# Editing a minibinder against a phage regulatory CII family protein

The starting design is a 90-residue minibinder that sets its second and third helices against a phage regulatory CII family protein from Mailhella. All structures and binding effects described here are computed, not measured.

Target sequence: MKRRTEAMLFHDFSMLVQDVVVSAPCGVQMLARRVGKTYPTLMREVNPYDKGAKLGADTLLNIMLVSRDVRPLEYMAQLMGLRLERMPGKEEGE

Starting binder sequence: GFEGLNESEVKEQARKELRELLEEVDKRIEIAKRKGREEAIQAFKFAKNVLEDFEASIDDVSAEEIIKSVGELKKMLEGLMNYFPDVNKQ

Modelled complex:
């Protein structure tokens, strides 16, 4: 019961990261290069139906840093009952 | 295999293998459509887009990356077929 619910949340998280990847402003091929993966490897890692490839936390962090899309972090915060606020400061990612 | 192939031969072999994978994906999409398996249709369409995008970029990657990438694409299809076993047969 509880495991099934968590699997659905992880599936939705993976689909969200996939959307971030395919929508990257630099293009998905360049994003893969910048996170140190071949394009097919990255696409496997963000595919929830591919159980043989896992998205590492380091890759997830780099996806957000390069794409400047923090929706995966927002999703994790919402699951924990939190919300994010942008820190006052430089416009470029604080 | 890719053993002993030069860069041009690796690209030609990879294109051949990618087309074979695309045929398998198209077959699975058609089976999924006949069975009304919407989730499977979308999953295999995603795989189709990945295969087509990689094929289009093949001249921009090294032979070593091509060989690794084709292997990853085969594993991707195998994973989808294992996840949706009902679209492996009519």
């Amino acid at each position: 019961m509880k495991r099934r619910t968590e699997a659905m949340l992880f599936h939705d998280f993976s689909m969200l990261v996939q959307d971030v990847v395919v929508s990257a402003p630099c293009g998905v091929q360049m994003l893969a290069r910048r996170v140190g993966k071949t394009y097919p490897t990255l696409m496997r890692e963000v595919n929830p139906y591919d159980k043989g490839a896992k998205l590492g936390a380091d890759t997830l962090l780099n996806i957000m840093l390069v794409s400047r899309d923090v929706r995966p972090l927002e999703y994790m915060a919402q699951l924990m009952g939190l919300r994010l606020e942008r820190m006052p400061g430089k416009e470029e990612g604080e | 295999g890719f053993e002993g192939l030069n860069e041009s031969e690796v690209k030609e072999q990879a294109r051949k293998e990618l087309r074979e994978l695309l045929e398998e994906v198209d077959k699975r999409i058609e089976i999924a459509k006949r069975k009304g398996r919407e989730e499977a249709i979308q999953a295999f369409k995603f795989a189709k887009n990945v295969l087509e995008d990689f094929e289009a970029s093949i001249d921009d990657v090294s032979a070593e990356e091509i060989i690794k990438s084709v292997g990853e694409l085969k594993k991707m299809l195998e994973g989808l077929m294992n996840y949706f076993p009902d679209v492996n047969k009519q």

At one end of the interface, the target's loop residue Tyr49 is surrounded by binder Glu39, Ala43, Leu80, Tyr83 and Phe84. In the middle, binder Phe46, Val50, Phe54, Ser69 and Leu73 cover a helical patch formed by target Tyr39, Pro40 and Met43. Polar links include a salt bridge from binder Glu72 to target Arg44 and a hydrogen bond from binder Ser57 to target Gln29.

## 1. Ser69 to Ala

Changing Ser69 to Ala makes predicted binding much weaker. Either residue rests against target Pro40 from helix 3, but contacts disappear elsewhere: binder Phe54 leaves target Tyr39, binder Glu65 leaves target Thr38, and binder Ser57 loses its hydrogen bond to target Gln29. The serine hydroxyl may help position both helices. The starting design remains the running best.

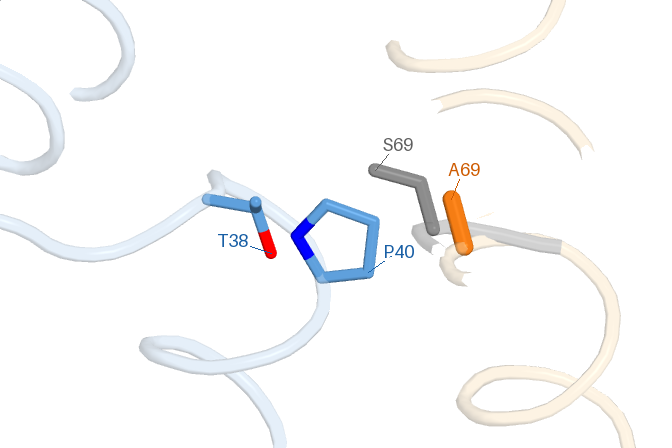
Ser69 to Ala beside target Thr38 and Pro40, with the old side chain in gray, the new one in orange and target residues in blue. Dashes in these pictures mark polar contacts in a single prediction; the text follows the consensus of the predictions, so the two can differ.

## 2. Ala43 to Arg

The Ala43 to Arg design, modelled with the target, appears to be a much weaker binder. The arginine, on helix 2, keeps the contact with target Tyr49 and adds a hydrogen bond to target Gln18, while binder Phe46 reaches target Val22. However, binder Lys68, Met76 and Tyr83 lose touch with target Thr38, Arg44 and Lys51, respectively. Making room for the long side chain may unseat helix 3.

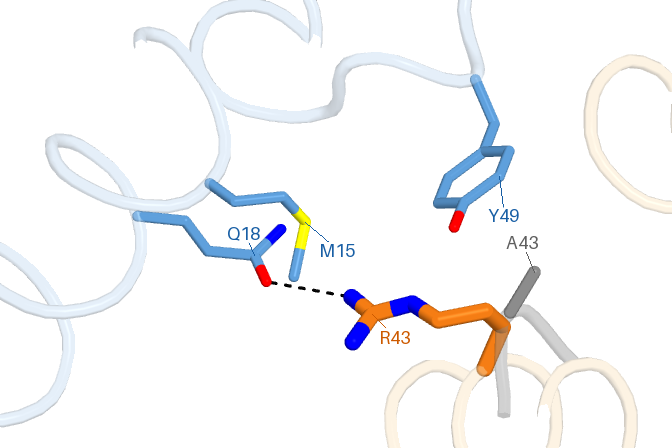
Ala43 to Arg, with target Met15, Gln18 and Tyr49.

## 3. Leu51 to Ile

With Leu51 changed to Ile, predicted affinity improves. Neither side chain at this helix 2 position makes lasting contact with the target, so the contacts do not explain the gain. Moving the branch closer to the backbone might adjust the binder's own packing. This design becomes the running best, and Ile51 is carried forward.

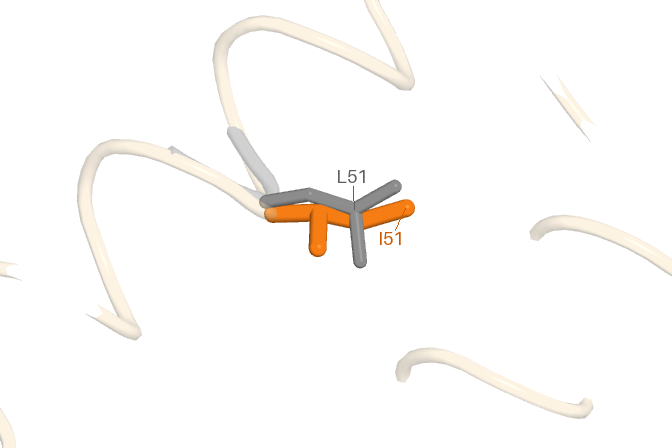
Leu51 to Ile, with no target residue near enough to be drawn.

## 4. Ala43 to Asn

The Ala43 to Asn design is predicted to bind far less strongly than the running best. Asparagine still meets target Tyr49, but binder Leu80 no longer does. Both replacements tried here are larger and more polar than alanine, which suggests that this spot beside the target's ring suits a small, nonpolar side chain.

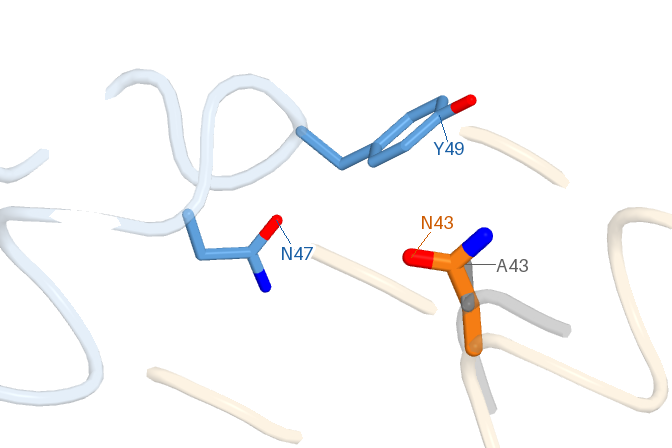
Ala43 to Asn, with target Asn47 and Tyr49.

## 5. Leu73 to Phe

Changing Leu73 to Phe makes computed binding much weaker. The new ring on helix 3 touches target Pro40, as leucine does, but binder Phe54 loses its own contact with that proline. A plausible reading is crowding: a larger hydrophobic residue can displace a neighbour that already covers the same surface.

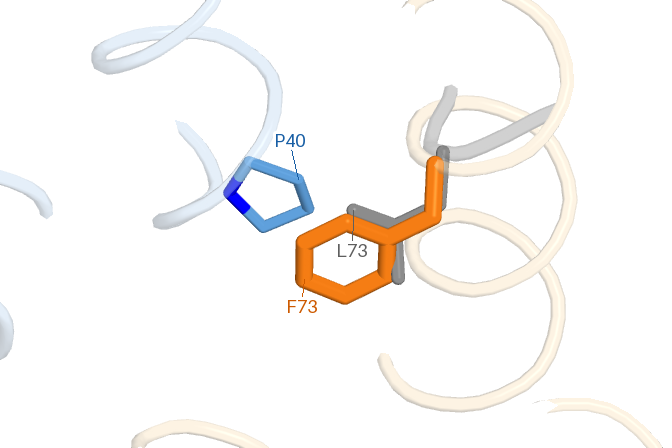
Leu73 to Phe, next to target Pro40.

## 6. Leu80 to Val

Modelled in the complex, the Leu80 to Val design seems to bind about as well as the running best. Leucine leans on target Tyr49 from helix 3, whereas the shorter valine only grazes target Asn47 and Tyr49. Close contact from this position apparently adds little. With no gain, the running best keeps Leu80.

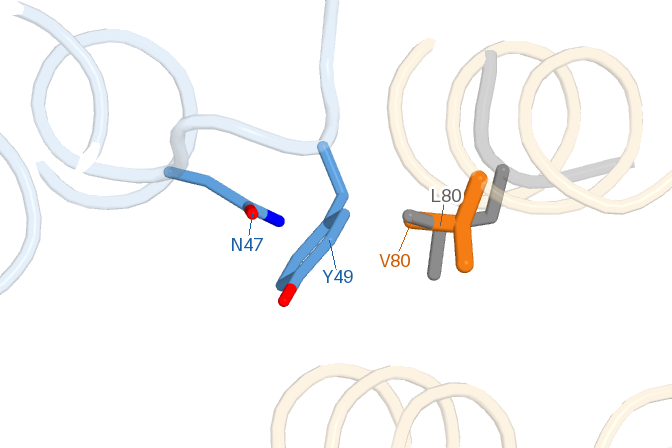
Leu80 to Val, with target Asn47 and Tyr49.

## 7. Phe84 to Ile

When Phe84 changes to Ile, predicted affinity falls sharply. Both residues reach target Tyr49 from a binder loop, so no lost partner accounts for the drop. The difference may lie in the quality of the fit, since a flat aromatic ring can meet a tyrosine in ways that a branched aliphatic chain cannot.

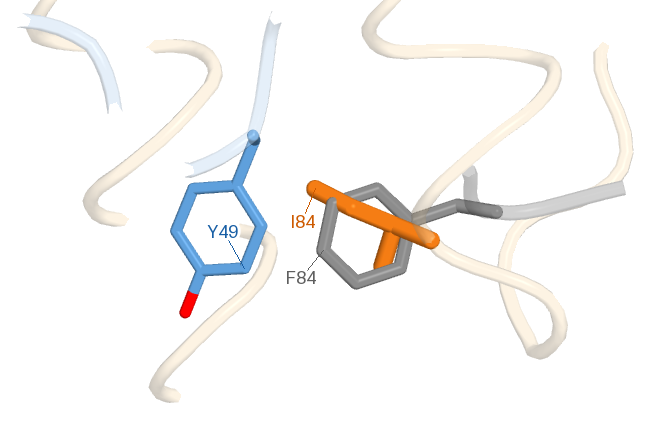
Phe84 to Ile, beside target Tyr49.

## 8. Ser57 to Lys

In the model, the Ser57 to Lys design seems to bind less strongly than the running best. Serine, on helix 2, forms a hydrogen bond with target Gln29, while lysine merely lies against it. The longer chain probably carries its amino group past the point where the short hydroxyl makes that bond.

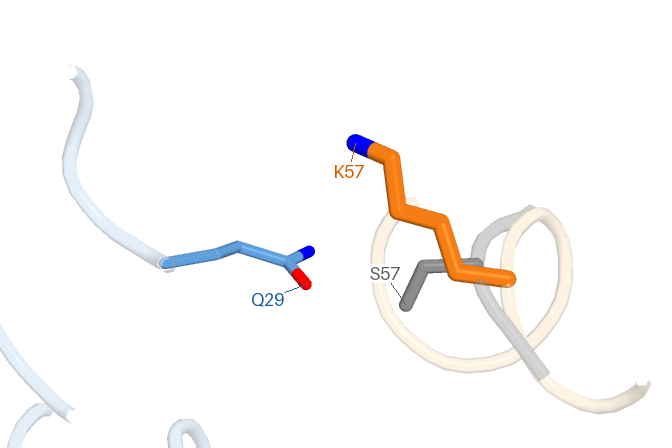
Ser57 to Lys, beside target Gln29.

## 9. Met76 to Tyr

Changing Met76 to Tyr makes no clear difference to predicted binding. Methionine, on helix 3, lies along target Arg44, and tyrosine extends that contact to target Met43 and Asn47. Binder Phe46 also gains target Val22, while binder Tyr83 loses target Lys51. These changes may offset one another, so a wider footprint need not mean a better design. Met76 stays.

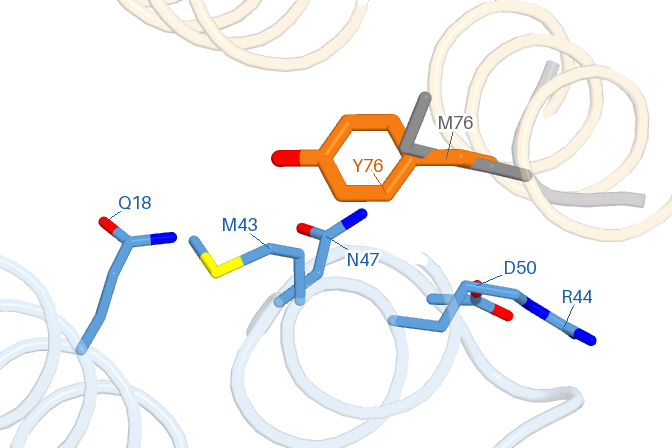
Met76 to Tyr, among target Gln18, Met43, Arg44, Asn47 and Asp50.

## 10. Asp53 to Arg

The Asp53 to Arg design, modelled with the target, looks about equal to the running best. Aspartate, on helix 2, touches and hydrogen-bonds to target Tyr39, and in the running best it also has a backbone hydrogen bond with target Gln29. Arginine gives up these bonds and stretches across target Val28, Gln29 and Tyr39. The added packing may compensate, but the edit is not kept.

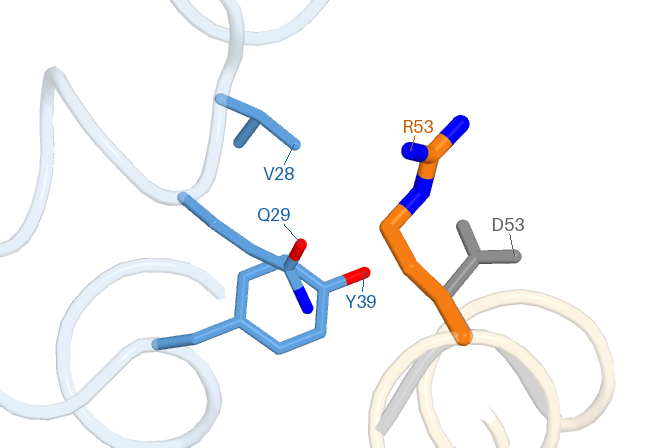
Asp53 to Arg, with target Val28, Gln29 and Tyr39.

## 11. Val50 to Leu

With Val50 changed to Leu, computed affinity is far worse. Both side chains sit against target Tyr39 and Met43, but binder Asp53, one turn along helix 2, loses its backbone hydrogen bond with target Gln29. Design 10 loses that bond without a clear penalty, so the likelier problem is leucine's extra bulk in an already snug site.

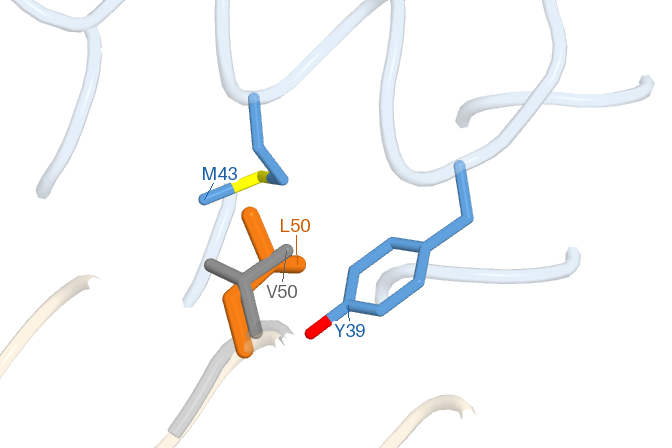
Val50 to Leu, facing target Tyr39 and Met43.

## 12. Lys68 to Met

The Lys68 to Met design is expected to bind about as strongly as the running best. Lysine rests against target Thr38 from helix 3, and methionine hardly reaches it. Neither the positive charge nor this contact seems essential. The running best retains Lys68.

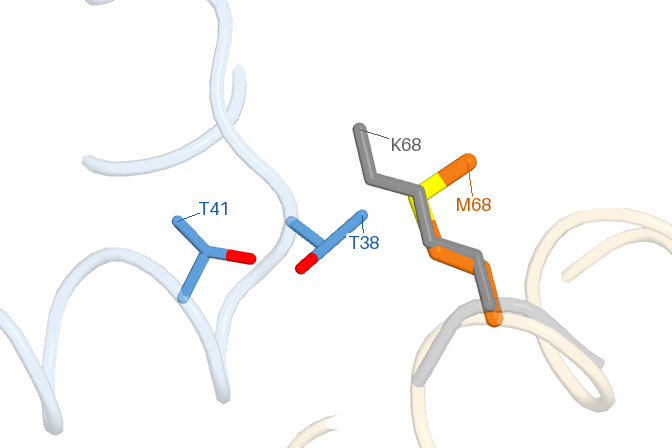
Lys68 to Met, with target Thr38 and Thr41.

## 13. Phe46 to Ile

Changing Phe46 to Ile makes predicted binding much weaker. In the running best, this helix 2 ring spans target Gln18, Met43 and Asn47, whereas isoleucine reaches only Gln18. Hydrophobic character alone appears insufficient, and the site probably needs the length and breadth of the ring.

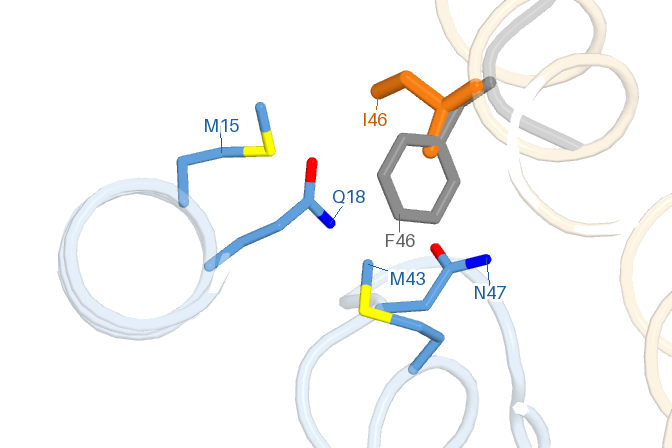
Phe46 to Ile, among target Met15, Gln18, Met43 and Asn47.

## 14. Glu65 to Arg

The Glu65 to Arg design, modelled with the target, is seemingly a far weaker binder. Glutamate touches target Thr38 from helix 3, but the edited binder cannot be placed reliably, so the arginine's contacts are unknown. Reversing the charge near target Arg33 could cause repulsion, though that is conjecture.

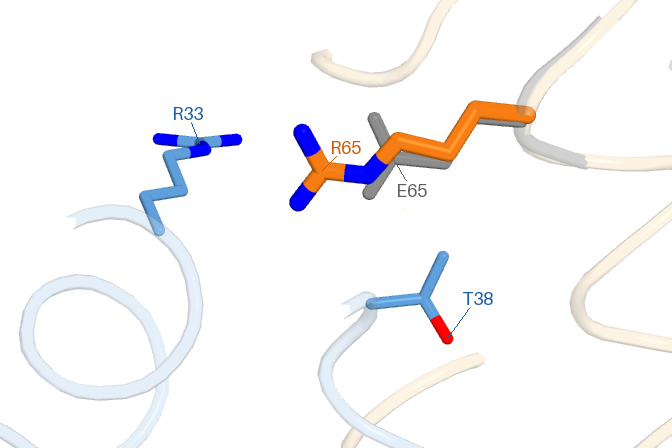
Glu65 to Arg, laid onto the earlier design's pose, with target Arg33 and Thr38.

## 15. Glu65 to Gln

When Glu65 changes to Gln, predicted affinity worsens. Glutamine is close to glutamate in size but neutral, and it only brushes target Thr38. Removing the charge carries a cost and reversing it carries a larger one, a pattern consistent with a preference for an acid here, even without a modelled salt bridge.

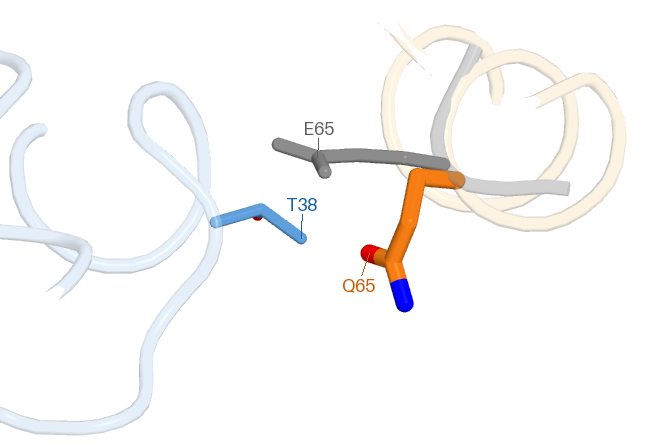
Glu65 to Gln, beside target Thr38.

## 16. Gly79 to Ala

The Gly79 to Ala design is predicted to bind more strongly than the running best. Glycine makes only glancing contact with target Tyr49, while alanine settles against the neighbouring target Asp50. The methyl group may fill a small gap beside this loop, and alanine's greater helix propensity may also steady helix 3. The edit is kept.

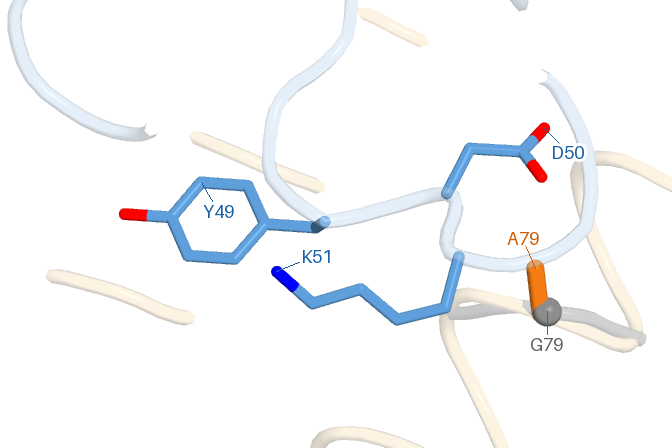
Gly79 to Ala, with target Tyr49, Asp50 and Lys51.

## The final design and what the target favors

The best design overall is design 16, which combines Leu51 to Ile with Gly79 to Ala. It is predicted to bind better than the start, and its interface is modelled with confidence.

Final binder sequence: GFEGLNESEVKEQARKELRELLEEVDKRIEIAKRKGREEAIQAFKFAKNVIEDFEASIDDVSAEEIIKSVGELKKMLEALMNYFPDVNKQ

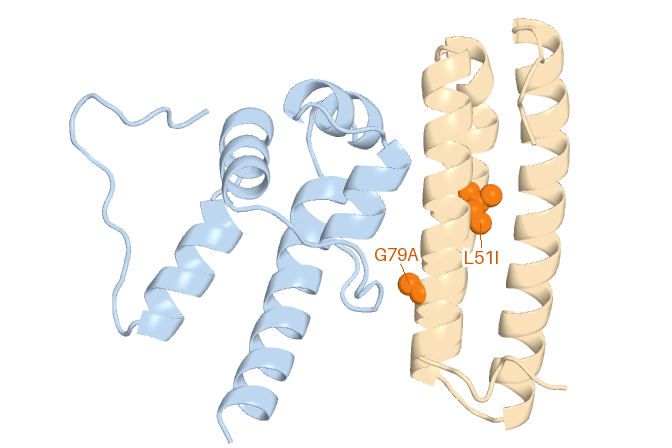
The whole final complex, with the target in pale blue, the binder in pale orange and the edited side chains, Ile51 and Ala79, as orange spheres.

The predictions favor a closely fitted, mostly hydrophobic surface over target Tyr39, Pro40 and Met43. On the binder, that means an aromatic ring at 46, a compact valine at 50, and a leucine at 73 that leaves room for Phe54. Around the target's Tyr49 loop, they favor a ring at binder position 84 and alanines at 43 and 79. Away from direct contact, isoleucine is preferred to leucine at 51.

Among polar binder positions, the predictions favor serines at 57 and 69 and an acid at 65. Binder Glu39 and Glu72 retain their polar links to target Tyr49, Thr41 and Arg44, although no edit tests their value. Binder positions 53, 68, 76 and 80 each tolerate the one replacement tried, without gain.

The changes to avoid, by these predictions, are added bulk at binder positions 43, 50 and 73, loss of the rings at 46 and 84, loss of the hydroxyls at 57 and 69, and removal or reversal of the negative charge at 65.